# An antibody Fv against Granulibacter bethesdensis CutA

The binder covers a patch of the periplasmic divalent cation tolerance protein CutA where helices lie beside loops and strands, mixing charged and hydrophobic side chains. All structures and binding changes here come from prediction, not measurement.

Target sequence: MTEEKPVVVYATCADEEEARRIGRALIEACLAACVNMRPHTAIYRWNGQIEEGAEFGLLIKTTASQQEAAMALIRQMHSYELPGILCLHVAGGDPAYLQWICDNAGGQR

Starting Fv: VH: QVQLQESGPGLVKPSQTLSLTCTVSAYSITSREGWNWIRQHPGKGLEWIGYIKYDGSANYNPSLKSRVTISRDTSKNQFSLKLSSVTAADTAVYYCAREGKGRRFASWGQGTTLTVSS VL: DIQMTQSPSSLSASVGDRVTITCRASQNIYDIVAWYQQKPGKVPKPLIYSASRLESGVPSRFSGSGSGTDFTLTISSLQPEDVATYFCHQGFGNTRTFGAGTKLELK

Folding the sequences together gives this model.
């Protein structure tokens, strides 16, 4: 079959403004079909200290062929020098929705 | 709150290595933000030199890359600039700066003048 | 290598005038643009980040606009204290680039 497989890129942003800016850029560049934005609290260890803070998460619905370009744009726009960026495997989903992602993530459908 | 302070020799002879240190207070240089050196030649505009990241790696202005090293001492919360083989063209005010949201330089040191003269 | 072409290099205007300063990037940098004000003998002061976001404490007569390659700083009604040199700056990717600056003077 095709190499167009849906994936989810997950990224964390410092705040809502950053998440919105990066999310819009991904959609405008045709590197994602959809971006979901959600607030969360992060707890993590950094330089030997446990830190806690509010952030915004991005769930970026895109394709395997677009994922590297999407992650590169996030890195280039992000305020953090080590942004949280993960690519998540999509084990399955509603076929119509999966097709919609593949149809809408890319400039050359 | 966050304060940055440049220190260095003020005067350096041609062909030597310029060495400057930025001391940061009230904020950790191991944050997820970039730590920058910027210079301004007399009567001229601003020129970005480079930045150092949380992991100690650095990115440099391509026009200066062959002569520049930026390093850090996390135990002193300091980062430093070395510029080798200096000439009179390297005479400038040197600033250190913290990068914030939108990648803008949110916090600046007061600047230190460095003169390259025989 | 991303270049920022700032214009004009100098500008004279009267109190109350609308002042516009532009920057053009050599490639798409999305909205990763900041603007700085520098008065003689002083450290540059951030005014605008992310192309249009006003820094805290900056008067509302300052505004920024643009995305992609073309960016504008506007002072809606010039005040005497706005006499300064203005710089644009890009932060896209792994490099940073300043425009050459615009010296703003009163007529």
């Amino acid at each position: 079959m095709t190499e167009e497989k849906p994936v989810v890129v997950y990224a964390t942003c410092a705040d809502e403004e950053e998440a919105r800016r990066i999310g819009r850029a991904l959609i405008e560049a045709c590197l994602a079909a959809c971006v979901n934005m959600r607030p969360h609290t992060a707890i993590y260890r950094w330089n030997g200290q446990i830190e806690e803070g509010a952030e915004f998460g991005l769930l970026i619905k895109t394709t395997a062929s677009q994922q590297e370009a999407a992650m590169a744009l996030i890195r280039q726009m992000h305020s953090y020098e080590l942004p949280g960026i993960l690519c998540l495997h999509v084990a399955g989903g509603d076929p119509a929705y999966l097709q919609w992602i593949c149809d809408n993530a890319g400039g050359q459908r | 709150q966050v304060q940055l302070q440049e220190s260095g020799p003020g005067l350096v002879k041609p062909s030597q290595t310029l060495s400057l240190t930025c001391t940061v207070s009230a904020y950790s240089i191991t944050s997820r933000e970039g730590w920058n050196w910027i210079r301004q030649h007399p009567g001229k505009g601003l020129e970005w030199i480079g930045y150092i990241k949380y992991d100690g790696s650095a990115n440099y202005n391509p026009s200066l890359k062959s002569r520049v090293t930026i390093s850090r001492d996390t135990s002193k919360n300091q980062f430093s600039l070395k510029l080798s083989s200096v000439t009179a063209a390297d005479t400038a005010v040197y600033y250190c700066a913290r990068e914030g949201k939108g990648r803008r330089f949110a916090s600046w040191g007061q600047g230190t003048t460095l003169t390259v003269s025989s | 290598d991303i270049q920022m072409t700032q214009s004009p290099s100098s500008l004279s205007a009267s109190v109350g005038d609308r002042v516009t300063i532009t920057c053009r990037a050599s490639q798409n940098i999305y909205d990763i643009v900041a603007w700085y004000q520098q008065k003689p003998g002083k450290v540059p002061k951030p005014l605008i980040y992310s192309a249009s976001r006003l820094e805290s404490g900056v008067p509302s007569r300052f505004s920024g606009s643009g995305s992609g390659t073309d960016f504008t700083l506007t002072i809606s009604s010039l005040q005497p204290e706005d006499v300064a040199t203005y710089f644009c700056h890009q932060g896209f990717g792994n490099t940073r680039t300043f425009g050459a600056g615009t010296k703003l003077e009163l007529k």

Binder residues are marked HC (heavy chain) or LC (light chain), and unmarked residues are the target's. Numbering is sequential along each chain. Each variant is built on the baseline, the best design so far, and replaces it only if it ranks higher.

## The HC loops facing W46 and E81

Q: HC Y51 hydrogen-bonds to E81, HC Y54 packs against W46, E81 and L82, and LC F92 lies on L73 and Q76. Are HC Y51L, HC Y54F and LC F92I together favourable for binding?

A: No, they are predicted to be unfavourable. No reliable pose emerges. Losing the hydrogen bond to E81 may matter, but the mutations cannot be separated.

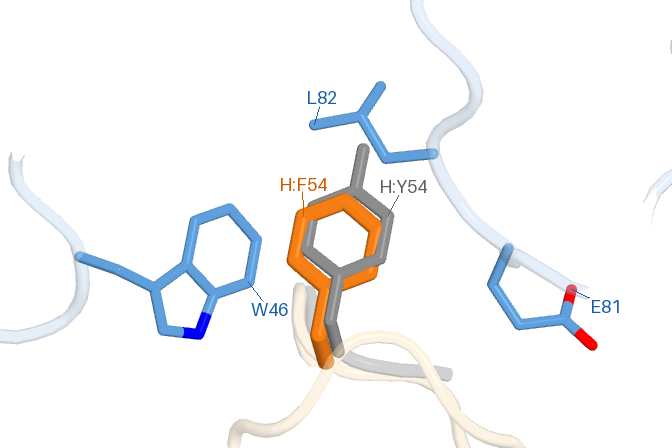
HC Y54F beside W46, E81 and L82, with the old side chain gray, the new one orange and target residues blue. Throughout, dashed lines are the polar contacts of just the one model drawn; the text goes by what most predictions agree on, which may be fewer bonds.

Q: HC S28 makes no lasting contact, while HC K53 rests against E81. Where does HC S28H with HC K53Y stand relative to the baseline?

A: Behind it in predicted binding. The pose is uncertain, though removing a positive charge beside E81 is a plausible cost.

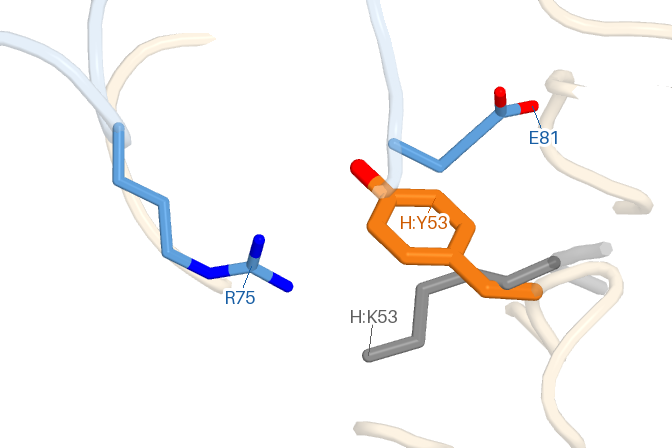
HC K53Y with R75 and E81.

Q: In CDR-H1, HC T30 hydrogen-bonds to W46 and N47, and HC E33 grazes S79 and E81. Do HC T30Y and HC E33Y enhance binding?

A: Yes, predicted binding is enhanced, and both enter the baseline. HC Y30 packs against W46 and N47, and HC Y33 against S79 and Y80. The HC G102 backbone gains a hydrogen bond to S79, while HC K101 loses its salt bridge to E17. Added packing and less negative charge near E81 probably help.

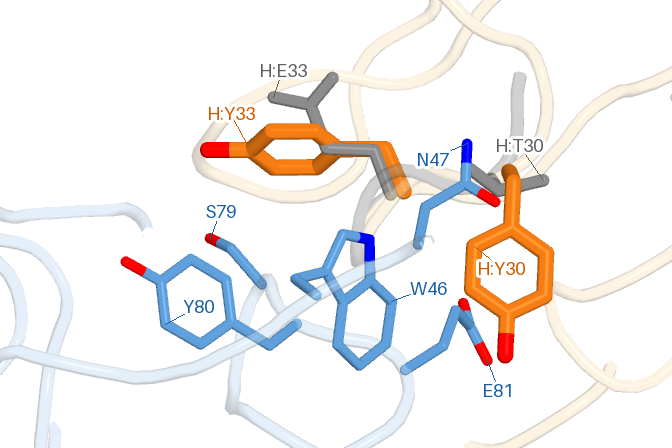
HC T30Y and HC E33Y with W46, N47, S79, Y80 and E81.

Q: HC Y54 covers W46, E81 and L82, and LC F92 covers L73 and Q76. Would HC Y54R with LC F92D improve, impair or maintain binding?

A: The pair is predicted to impair it greatly, leaving no dependable pose. Both mutations put charges against partly hydrophobic surfaces, where shedding water would be costly.

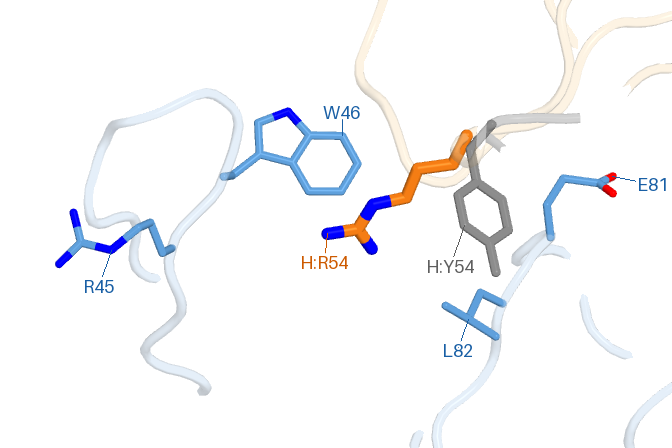
HC Y54R with R45, W46, E81 and L82.

## The LC loops facing R21

Q: LC Y30 sits on A25, L73 and M77, and LC D31 forms a salt bridge with R21. Do LC Y30I and LC D31R favour binding or disfavour it?

A: They strongly disfavour it in the prediction. No pose can be trusted, but arginine could repel R21, and isoleucine may cover less of the helices.

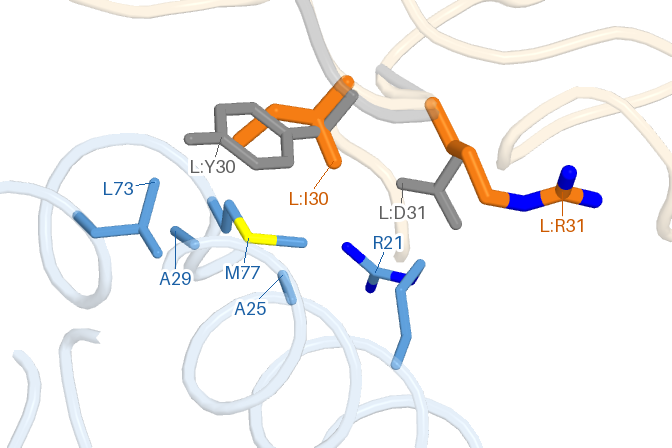
LC Y30I and LC D31R with R21, A25, A29, L73 and M77.

Q: LC S50, in CDR-L2, leans on R21. How does LC S50Q affect recognition of the target?

A: Predicted recognition looks essentially the same, so serine stays. Glutamine also contacts R21. HC K101 regains its bridge to E17, while LC D31 packs less against R21.

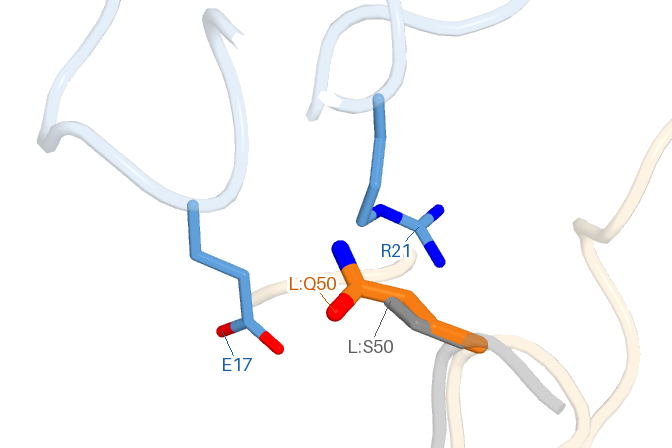
LC S50Q with E17 and R21.

Q: Could you say whether LC S50G, at that same contact with R21, is favourable?

A: It is predicted to be neutral. Glycine hardly reaches R21, while HC K101 settles against D15 and LC F92 against M77. This side chain seems to matter little.

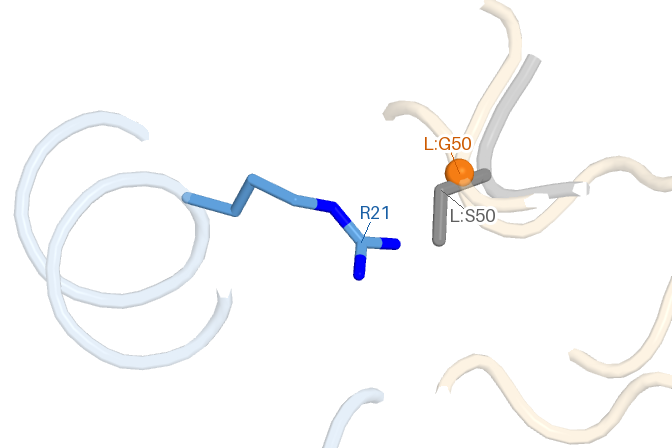
LC S50G with R21.

## Around W46, E81 and M77

Q: HC S31 only brushes W46. Where does HC S31T stand against the baseline?

A: Level in predicted binding, and it is not kept. Threonine also just brushes W46, and a hydrogen bond from HC Y51 to E81 reappears without evident benefit.

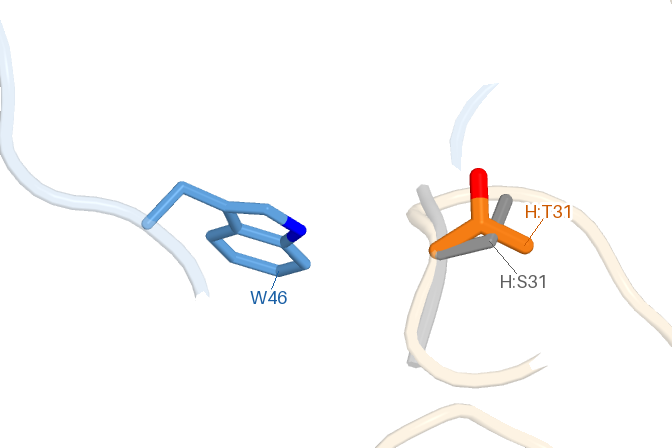
HC S31T with W46.

Q: In CDR-H2, HC Y51 lies against E81, and HC Y54 against W46, E81 and L82. Is binding enhanced by HC Y51K with HC Y54V?

A: Yes, according to the prediction, and both carry forward. Lysine forms a salt bridge with E81, valine keeps the contacts with W46 and L82, and HC R103 now packs against Q76. Charge pairing beside compact hydrophobic packing plausibly suits this spot, though neither mutation is tested alone.

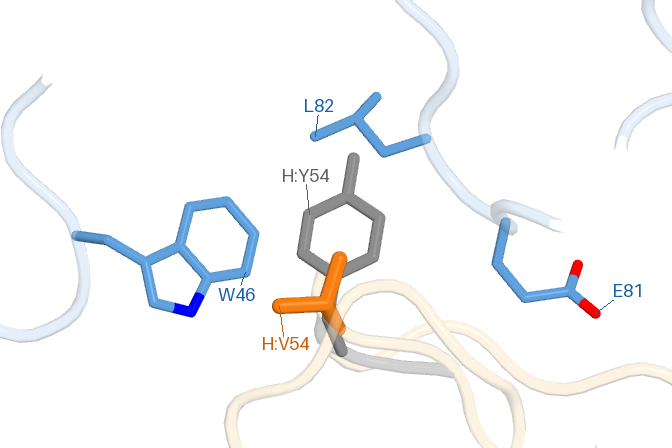
HC Y54V with W46, E81 and L82.

Q: LC I32, in CDR-L1, touches M77. Would LC I32R improve, impair or maintain binding?

A: Predicted binding improves, and the mutation joins the baseline. Arginine still packs against M77, but also hydrogen-bonds to its backbone and forms a salt bridge with E18. Its long stem apparently preserves packing while its tip reaches polar partners. LC S50 and LC S52 gain hydrogen bonds to R21, and HC R103 meets M77.

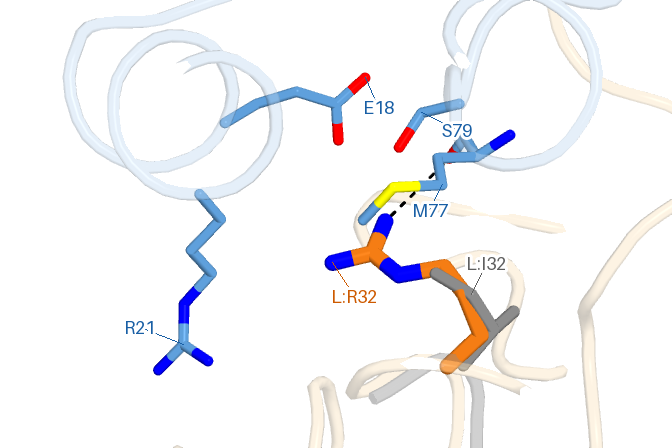
LC I32R with E18, R21, M77 and S79.

Q: HC S31 still skims W46. On this baseline, does HC S31T favour binding or disfavour it?

A: Neither, the model suggests. The extra methyl group again finds little to touch.

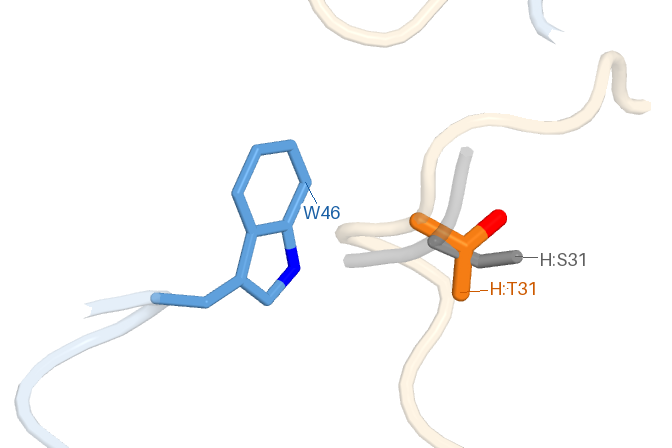
HC S31T beside W46.

Q: HC E99, in CDR-H3, sits close to the similarly charged E81. What does HC E99G do to recognition?

A: Predicted recognition improves, and the mutation is kept. Glycine makes no stable contact, so the gain probably comes from relieving repulsion.

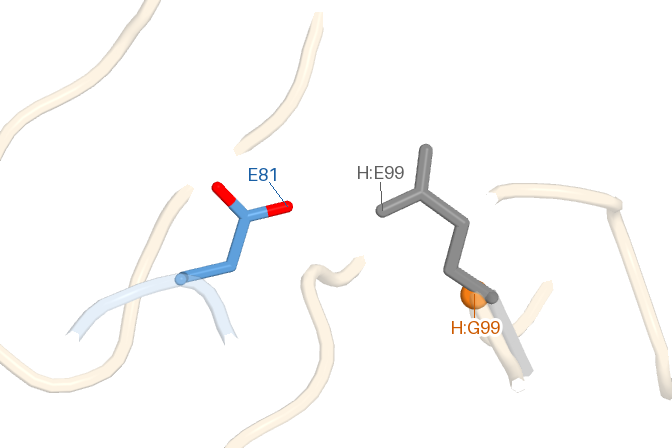
HC E99G with E81.

Q: HC Y30 packs against W46 and N47, with a backbone hydrogen bond to W46. Is the reversion HC Y30T favourable?

A: It is neutral in the prediction, so tyrosine stays. Threonine keeps the backbone bond and hydrogen-bonds to N47, as HC S28 now does. This hints that HC E33Y supplied the earlier gain, although the background has since changed.

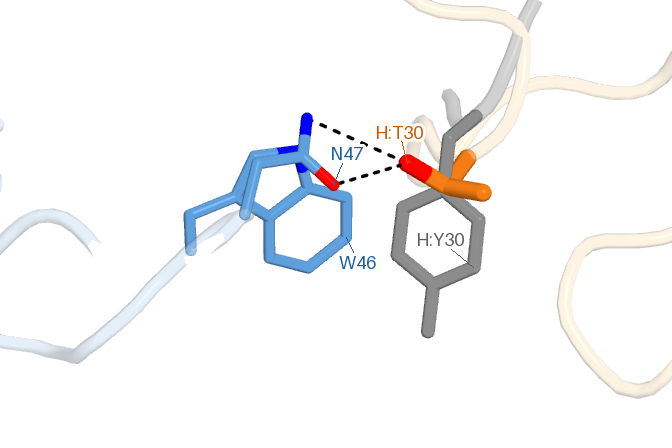
HC Y30T with W46 and N47.

## From the strands across to the helices

Q: HC R32 packs against Y44, W46 and Y80, forms a salt bridge with E55 and pairs backbones with E81. LC G93 pairs backbones with Q76. Where does HC R32N with LC G93L stand?

A: Behind the baseline in predicted binding. Asparagine adds hydrogen bonds to the E81 and L82 backbone but loses Y44 and E55. Leucine touches Q76 without the backbone bond. Either loss could be responsible.

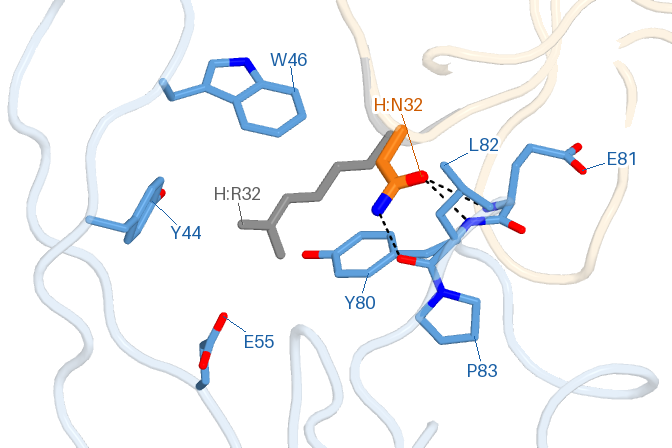
HC R32N with Y44, W46, E55, Y80, E81, L82 and P83.

Q: LC D31 holds R21 through packing and a salt bridge. Does LC D31P enhance binding?

A: No, predicted binding is diminished. Proline scarcely touches R21, and HC K101 stops packing against D15. The lost charge pair is the likely cause, though proline may also constrain the loop.

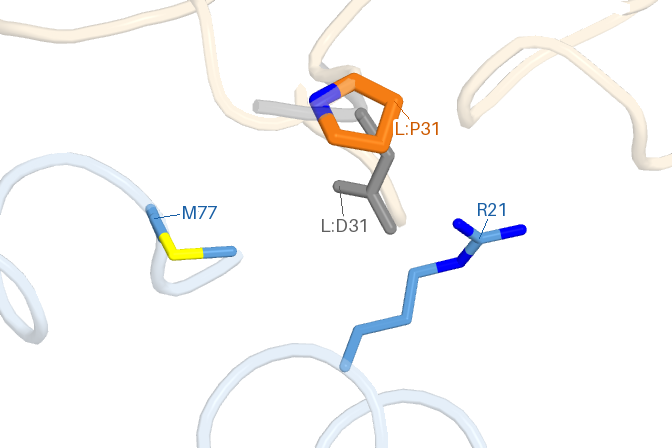
LC D31P with R21 and M77.

Q: LC D31 pairs with R21, and LC F92 lies on L73, Q76 and M77. Would LC D31S with LC F92Y improve, impair or maintain binding?

A: They are expected to impair it. Tyrosine keeps the same partners, while serine touches R21 without a salt bridge. That loss fits the other LC D31 variants, although the added hydroxyl at LC 92 could contribute.

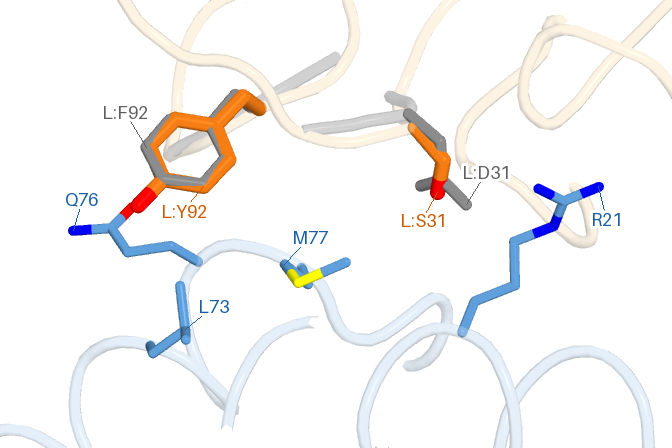
LC F92Y and LC D31S with R21, L73, Q76 and M77.

Q: HC K53 rests against E81. Does HC K53F favour binding or disfavour it?

A: It is predicted to disfavour it. The ring still touches E81, but HC K101 loses packing with D15, and HC R103 with M77. As with tyrosine here, an acidic neighbour probably prefers lysine's charge.

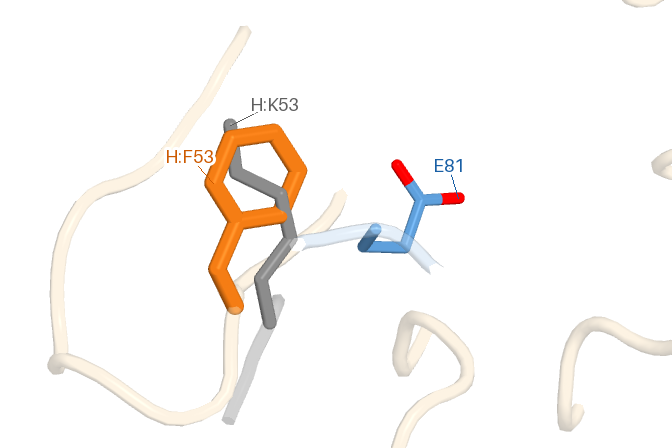
HC K53F with E81.

Q: HC R103 hydrogen-bonds to the backbone of R75, Q76 and H78 and packs against Q76 and M77. Framework residue LC Y49 has no lasting contact, and LC R53 touches E17. How do HC R103Q, LC Y49H and LC R53S affect recognition?

A: Predicted recognition improves, and all three are kept. Glutamine hydrogen-bonds to the H78 and S79 backbone, histidine grazes E17, and serine hydrogen-bonds to E17 and R21. HC K101 regains its bridge to E17. Less positive charge near R21 may help, but no mutation can be credited alone.

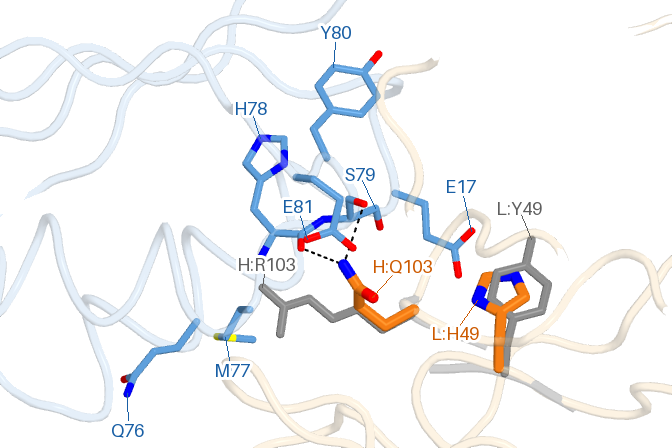
HC R103Q and LC Y49H with E17, Q76, M77, H78, S79, Y80 and E81.

## The whole interface

This last variant is the best overall, with a confidently modelled interface and far better predicted binding than the start.

Final Fv: VH: QVQLQESGPGLVKPSQTLSLTCTVSAYSIYSRYGWNWIRQHPGKGLEWIGKIKVDGSANYNPSLKSRVTISRDTSKNQFSLKLSSVTAADTAVYYCARGGKGQRFASWGQGTTLTVSS VL: DIQMTQSPSSLSASVGDRVTITCRASQNIYDRVAWYQQKPGKVPKPLIHSASSLESGVPSRFSGSGSGTDFTLTISSLQPEDVATYFCHQGFGNTRTFGAGTKLELK

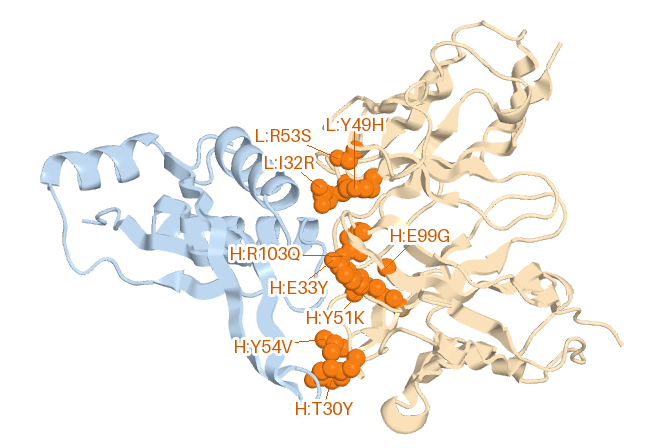
The final complex, with the target pale blue, the binder pale orange and side chains that differ from the start as orange spheres.

The predictions favour matching charge locally. E81 suits lysines at HC 51 and HC 53, with no acid at HC 99. R21 suits aspartate at LC 31, E18 suits arginine at LC 32, and HC K101 pairs with D15 and E17.

They also favour covering the hydrophobic patches: HC R32 and a compact HC V54 around W46, HC Y33 on S79 and Y80, and aromatic LC Y30 and LC F92 on L73 and M77. Neutral polar groups at HC 103 and LC 53 supply hydrogen bonds. Much of this evidence comes from combined mutations.

HC 30, HC 31 and LC 50 tolerate the substitutions tried. The predictions argue against removing the acid facing R21, putting rings at HC 53, or placing charges at HC 54 and LC 92 together.